Scientist: One lysine stands out on this hydrophobin from Terfezia boudieri, with loops from both chains of an antibody Fv gathered around it.

The target is: MQLLTLAALTLSLFTTLTIADLTHQPTCHTTVYTCKGNIKCCTMPLQTGGTADVAAYCSPLNMTEQGCGVLNPICCRYDAEEALTPRGFTYLGCSNPGITHL

The starting design is: VH: EVKLLESGGGLVQPGGSLKLSCAASGFTISNYYMNWVRQAPGKGLEWIGEIKPKEGKTNYTPSLKDKFIISRDNAKNTLYLQMIKVRSEDTALYYCVREDVKTYYFDSWGQGTLVTVSA VL: QAVVTQESALTTSPGETVTLTCRSSTGAVTTANAANWVQEKPDHLFTGLIGGTSNRVPGVPARFSGSLIGDKAALTITGAQTEDEAIYFCALLIVNVTVFGGGTKLTVL

Predicted starting complex, target first:
Amino acid sequence: MQLLTLAALTLSLFTTLTIADLTHQPTCHTTVYTCKGNIKCCTMPLQTGGTADVAAYCSPLNMTEQGCGVLNPICCRYDAEEALTPRGFTYLGCSNPGITHL
Amino acid sequence: EVKLLESGGGLVQPGGSLKLSCAASGFTISNYYMNWVRQAPGKGLEWIGEIKPKEGKTNYTPSLKDKFIISRDNAKNTLYLQMIKVRSEDTALYYCVREDVKTYYFDSWGQGTLVTVSA
Amino acid sequence: QAVVTQESALTTSPGETVTLTCRSSTGAVTTANAANWVQEKPDHLFTGLIGGTSNRVPGVPARFSGSLIGDKAALTITGAQTEDEAIYFCALLIVNVTVFGGGTKLTVL
């Protein structure tokens, strides 16, 4: 009698918590970029010291649908000049992408 | 000399389909953004979509994406616009437009080809 | 749906400086919007003028210039000529879709 009652109580609590978690999901916000070329994920922000057109220390791979994570998204032309450095790839012909939150 | 020549327009019934061509000369189309733009009678310009350089990804105005298919044949240096289940509001002049990858200007326009959708 | 807004009509005189503007419903226009300017003359003769905000197409007269003014893209004609009477369209790149404005009819009297 008490063992069946305790099992029913624990199942009810677990079911209640699961239902509450599913019905209280946060709204998703999607960041969408405007870039005619390719978005590179770079350890540095766009270099603005001399010119505003250099992407420094980037992955050679284009940004995926998962974004750049903690890296900086930089918009580079399809014909951007690429140079390999000890810290990663550097691209000439880049700019900050447009950012829109949906 | 850069030239763009559209063709394949004409009279089509509602619900029909039509494939437009744009013959390019004086440049290699896979090195540029190639665009389709239309102008309905008495209206302004409407961007239909693009095909990107190299890999050739396409992109469309969202409201039009199920109505049009952009493709190209690099061997023929020709851009295409497939029109699907046309409606009367698709009556327009259709333009092929080259866009530069460095400066992004629309630097070459074809003469346009007229599509008339009439029952 | 993003909307690009231009003046419906402007009137100027030969020799005057006139500025056409191009506004986005999504916010301030920046260089990321790669503003384009295109001229339409009769009969549906389209000529590209400016792209990437300020890059003039080769062969376009130097009196045409593109810029950002406040939150808008702008086409400035410095010393307008009678042959500049035309319809001017702007286009903005917004979320990787090109959106044309409604066009500005420029009259040169």

With each chain numbered sequentially, how is that lysine held?

Colleague: Target K36 forms salt bridges with heavy-chain E50 and E99, while heavy-chain Y33 and Y104 and light-chain L93 lie against it. The heavy chain also reaches target Y78 and D79, and the light chain meets the strand around target T34. All the structures and effects I describe are a model's predictions, plausible but unverified by measurement.

Scientist: What happens with light-chain N96S?

Colleague: This CDR-L3 asparagine hydrogen-bonds to the backbone of target C35. Serine is expected to enhance affinity and is carried forward. It makes no lasting contact with the target, so the contacts don't explain the gain.

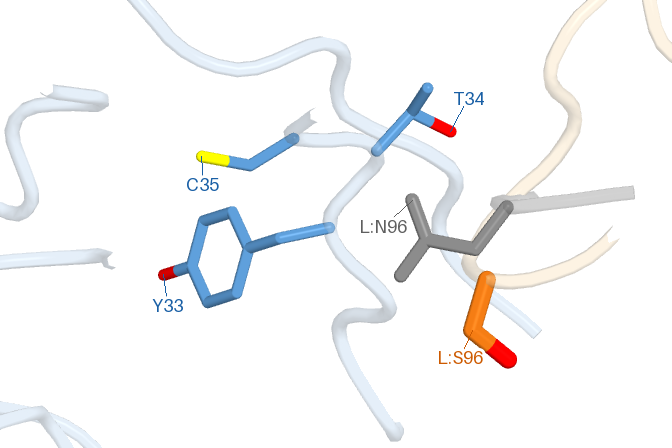
Light-chain N96S is shown by target Y33, T34 and C35, with the old side chain gray, the new one orange and the target blue. Dashes in these pictures mark polar contacts in a single prediction; the description keeps to bonds found in a majority of the models.

Scientist: And light-chain A34Y, in CDR-L1?

Colleague: The alanine has no consistent contact. Predicted affinity increases, so the tyrosine stays. It rests against target K36 and hydrogen-bonds to its backbone, probably spanning a gap that alanine cannot. Heavy-chain Y33 also gains a bond to the backbone of target G37, and heavy-chain Y104 now meets target R77.

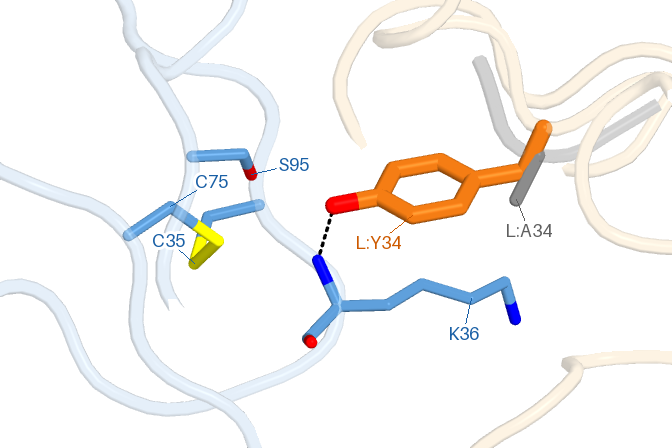
Light-chain A34Y appears with target C35, K36, C75 and S95.

Scientist: What about heavy-chain E99G/light-chain T98I?

Colleague: The glutamate, in CDR-H3, pairs with the charge of target K36, which the CDR-L3 threonine only grazes. This mutant is expected to hurt badly, and the model cannot place it reliably on the target. Losing the salt bridge is a likely cause, though neither substitution is tested alone.

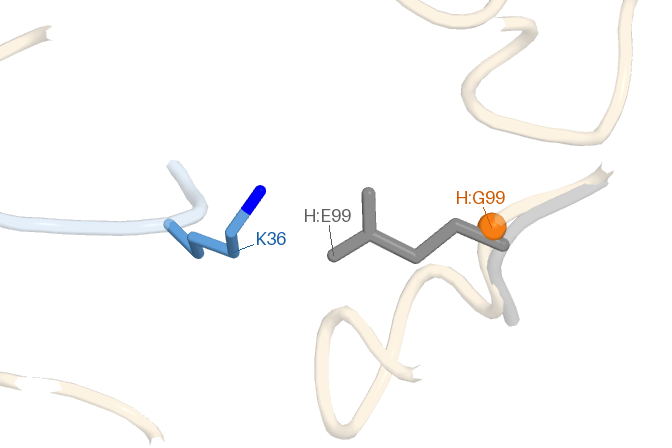
Heavy-chain E99G is overlaid on the earlier pose beside target K36.

Scientist: How does heavy-chain V101S fare?

Colleague: This CDR-H3 valine leans against target D79. With serine, predicted affinity decreases. The smaller, polar side chain only brushes target R77 and D79, suggesting that valine's bulk supplies useful contact.

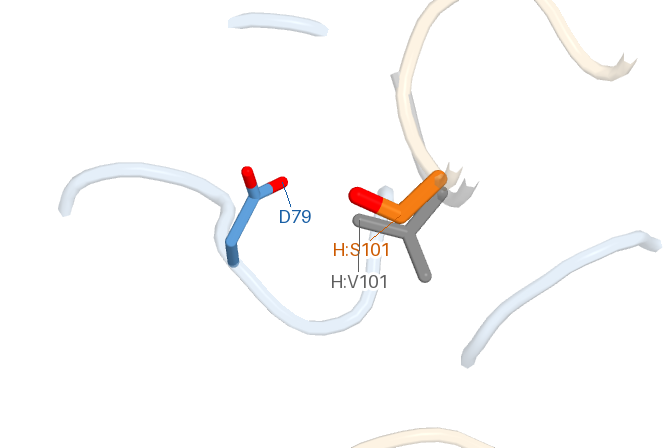
Heavy-chain V101S is drawn with target D79.

Scientist: And heavy-chain Y104R, in the same loop?

Colleague: In the best design so far, that tyrosine lies against target K36 and R77 and hydrogen-bonds to the lysine's backbone. Arginine is expected to reduce affinity sharply. No dependable binding arrangement emerges, but a positive charge would plausibly be repelled by those basic neighbours.

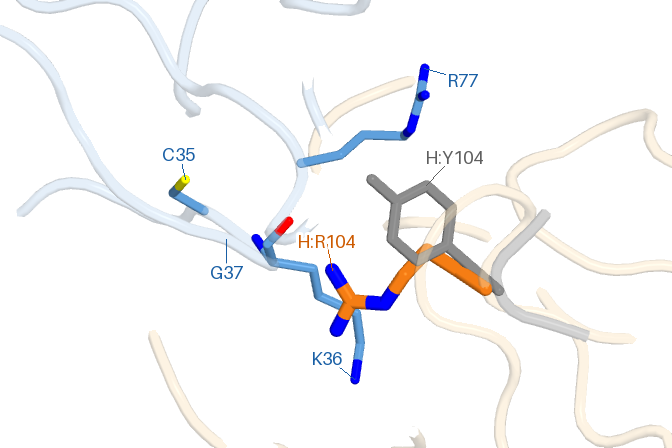
Heavy-chain Y104R is overlaid on the earlier pose with target C35, K36, G37 and R77.

Scientist: What does heavy-chain K102Y/light-chain T98W do?

Colleague: The CDR-H3 lysine touches target R77 and forms a salt bridge with target D79, while the threonine skims target K36. Predicted affinity decreases greatly, and the complex's geometry is uncertain. The lost charge pair or crowding by the large rings could be responsible.

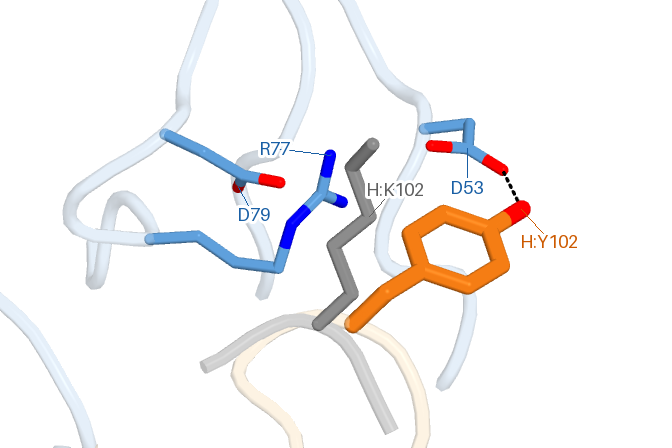
Heavy-chain K102Y is shown with target D53, R77 and D79.

Scientist: What about heavy-chain Y104L?

Colleague: This replaces the tyrosine beside target K36 and R77 with a branched, nonpolar side chain, and it is expected to hurt. Leucine retains only the contact with K36. Heavy-chain K102 also loses target R77, and light-chain Y34 loses its bond to the target backbone. A broad ring may support these neighbours better.

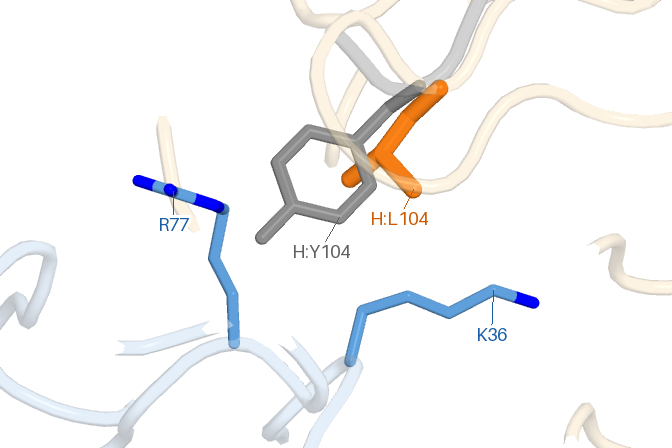
Heavy-chain Y104L appears beside target K36 and R77.

Scientist: And light-chain L93S/T98Q, both in CDR-L3?

Colleague: The leucine sits against target T34 and K36, and the threonine just reaches K36. Together, the substitutions are expected to reduce affinity. Both new residues merely graze K36. Light-chain V95 loses its backbone bond to target T34, heavy-chain Y104 loses target R77, and heavy-chain Y33 shifts its hydrogen bond from target G37 to K36. Removing nonpolar bulk may loosen the site, though the glutamine could contribute.

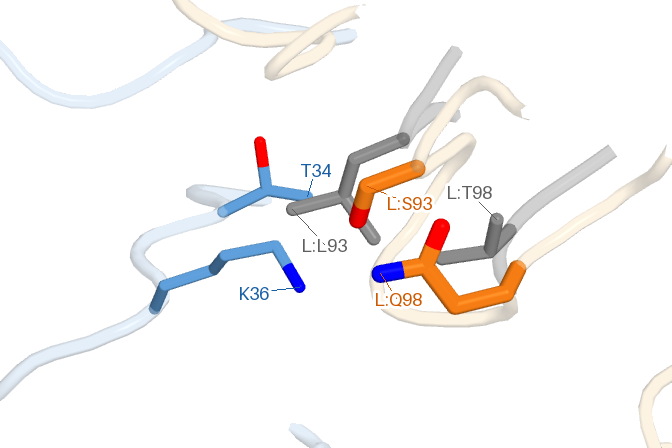
Light-chain L93S/T98Q is drawn with target T34 and K36.

Scientist: How about heavy-chain P53R/Y104V?

Colleague: The CDR-H2 proline rests on target Y78, and the tyrosine covers target K36 and R77. Predicted affinity decreases steeply, leaving no trustworthy structure to inspect. Losing the ring fits the leucine result, but replacing a rigid proline may also disturb its loop.

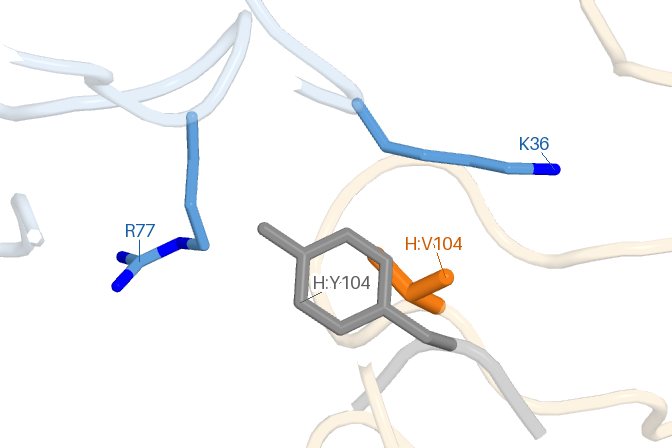
Heavy-chain Y104V is shown by target K36 and R77.

Scientist: What comes of heavy-chain K102T/light-chain L93F?

Colleague: The lysine contacts target R77 and pairs with target D79, while the leucine touches target T34 and K36. This mutant is expected to help and becomes the best design so far. Threonine keeps the R77 contact and hydrogen-bonds to D79, so that salt bridge appears dispensable. Phenylalanine keeps leucine's partners and may fill the space better, but neither substitution can be credited separately.

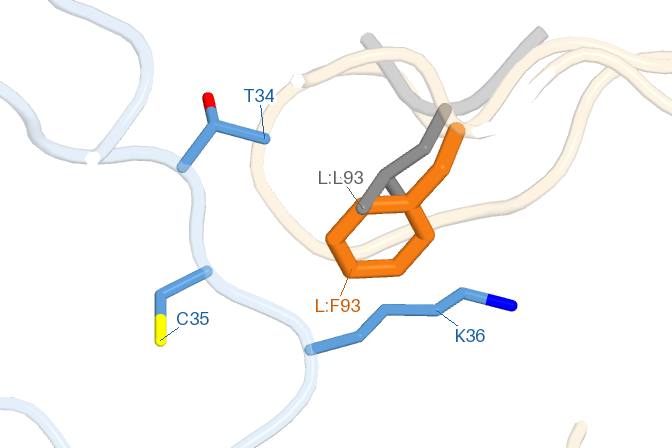
Light-chain L93F appears with target T34, C35 and K36.

Scientist: And changing that new threonine, with heavy-chain T102D?

Colleague: The threonine touches target R77 and bonds to target D79. Aspartate is expected to reduce affinity. It gains a salt bridge with R77 but puts a negative charge near D79, and that repulsion probably outweighs the gain. Heavy-chain Y33 and Y104 also lose their bonds to the backbone of target G37 and K36, respectively, and the latter tyrosine parts from R77.

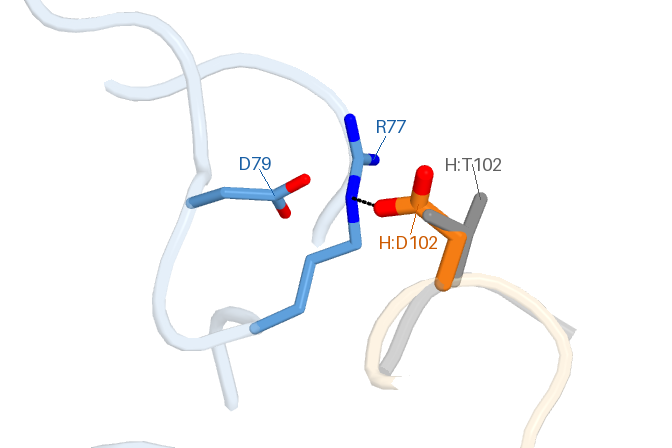
Heavy-chain T102D is drawn with target R77 and D79.

Scientist: What about heavy-chain Y104T/light-chain Y34F?

Colleague: Both tyrosines flank target K36 and hydrogen-bond to its backbone. Predicted affinity decreases markedly, and the model finds no convincing placement. Removing the heavy-chain ring and the light-chain hydroxyl together probably undermines the enclosure of the lysine, in unknown proportions.

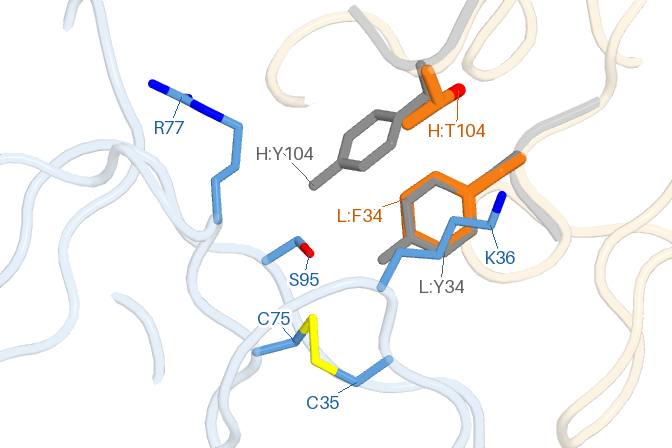
Heavy-chain Y104T/light-chain Y34F is overlaid on the earlier pose with target C35, K36 and R77.

Scientist: And heavy-chain V101P/Y104R?

Colleague: The valine contacts target D79, and the tyrosine target K36 and R77. The pair is expected to hurt severely, with no reliable bound structure. Arginine alone has a similar effect in an earlier design, so it may suffice here, and proline's part is unclear.

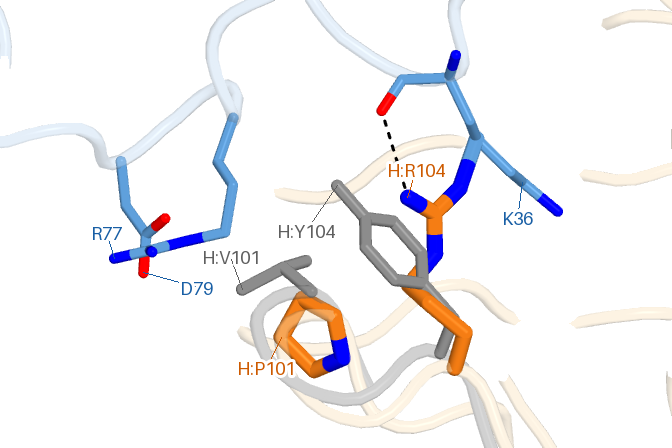
Heavy-chain V101P/Y104R is shown with target K36, R77 and D79.

Scientist: How does heavy-chain Y104F/light-chain V95I turn out?

Colleague: The tyrosine has its ring contacts and its bond to the backbone of target K36. The CDR-L3 valine touches target V32 and bonds through its own backbone to target T34. Predicted affinity increases, and both substitutions are kept. Phenylalanine still meets K36 and R77, suggesting that the ring matters more than the hydroxyl. Isoleucine only brushes target V32, Y33, T34 and T100, and heavy-chain T102 loses target R77, so the contacts leave the gain unexplained.

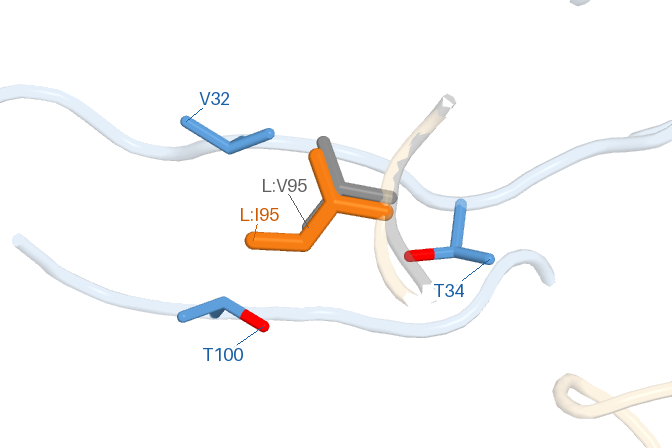
Light-chain V95I appears with target V32, T34 and T100.

Scientist: What does light-chain Y34S do?

Colleague: That tyrosine lies along target K36 and bonds to its backbone. Serine is expected to reduce affinity greatly. It scarcely reaches the lysine and is presumably too short to replace either interaction, although light-chain I95 gains a backbone bond to target T34.

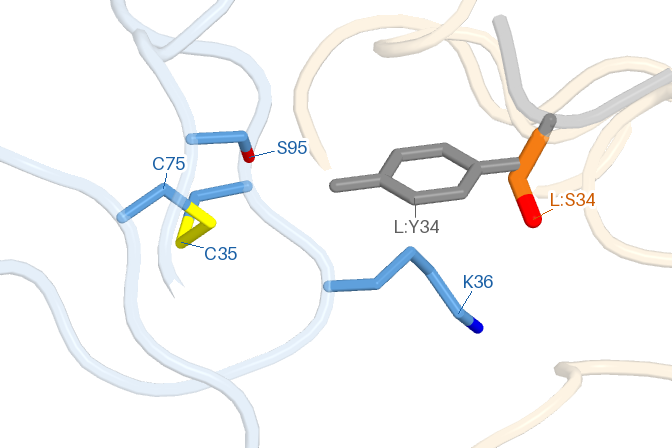
Light-chain Y34S is drawn with target C35, K36, C75 and S95.

Scientist: And light-chain Y34N?

Colleague: Starting from the same tyrosine against target K36, predicted affinity decreases. Asparagine also makes only glancing contact, so polarity without reach seems insufficient. Heavy-chain Y33 loses its bond to target G37. New contacts from heavy-chain E50 to target K36, light-chain F93 to target C35 and light-chain I95 to target T34 apparently don't compensate.

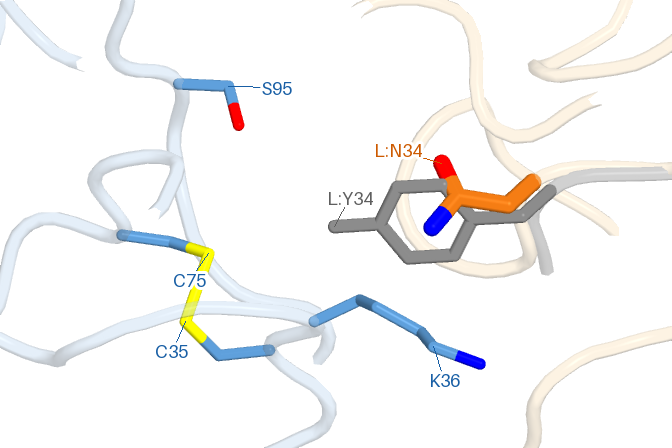
Light-chain Y34N is shown with target C35, K36, C75 and S95.

Scientist: What about light-chain S96Y?

Colleague: The serine has no stable partner on the target. Tyrosine is expected to enhance affinity and is retained. It hydrogen-bonds to the backbone of target Y33 and C35 and lies against target T34, probably because its length lets it reach along that stretch. Light-chain I95 settles against target T34 and T100, while light-chain F93 gives up T34.

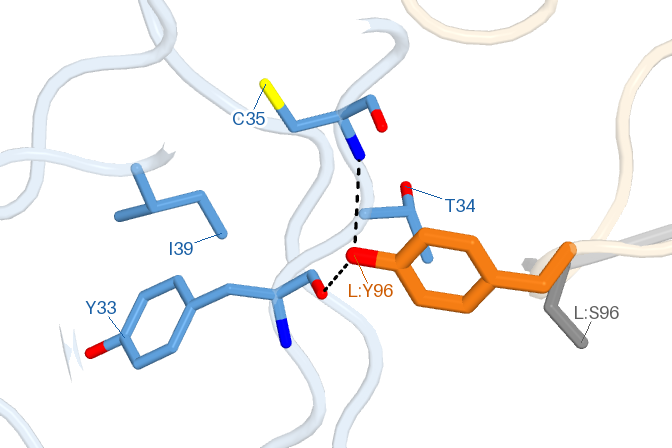
Light-chain S96Y appears with target Y33, T34, C35 and I39.

Scientist: Which design is best overall?

Colleague: The one carrying heavy-chain K102T/Y104F and light-chain A34Y/L93F/V95I/N96Y. Together, these substitutions are expected to enhance affinity greatly over the start.

Its sequence is: VH: EVKLLESGGGLVQPGGSLKLSCAASGFTISNYYMNWVRQAPGKGLEWIGEIKPKEGKTNYTPSLKDKFIISRDNAKNTLYLQMIKVRSEDTALYYCVREDVTTFYFDSWGQGTLVTVSA VL: QAVVTQESALTTSPGETVTLTCRSSTGAVTTANYANWVQEKPDHLFTGLIGGTSNRVPGVPARFSGSLIGDKAALTITGAQTEDEAIYFCALFIIYVTVFGGGTKLTVL

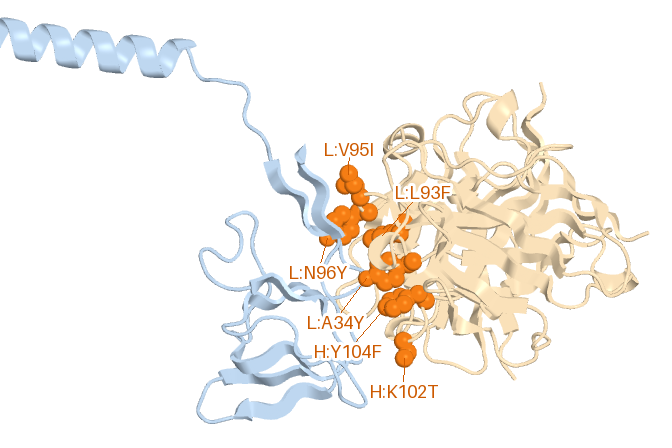
The whole final complex shows the target in pale blue, the binder in pale orange and the changed side chains as orange spheres.

Scientist: So what does this target want from a binder?

Colleague: The predictions favor an aromatic enclosure for target K36, with an acidic partner at heavy-chain 99. Heavy-chain Y33 and F104 and light-chain Y34 and F93 form the walls. Heavy-chain 104 seems to need a ring but can do without a hydroxyl. At light-chain 34 and 96, the favored residue is tyrosine, which offers both a broad surface and a hydroxyl that reaches the target backbone.

Around that core, the favored design has heavy-chain P53 against target Y78, and heavy-chain V101 and a neutral, hydrogen-bonding T102 beside target D79. Nonpolar light-chain I95 covers target T34 and T100. The choices at heavy-chain 102 and 104 and light-chain 93 and 95 arrive in pairs, so their individual benefits are less certain.

The predictions argue against shrinking the side chains around target K36, placing arginine at heavy-chain 104, or placing aspartate at heavy-chain 102. Target R77 and D79 lie close together, so a charge that attracts one risks repelling the other.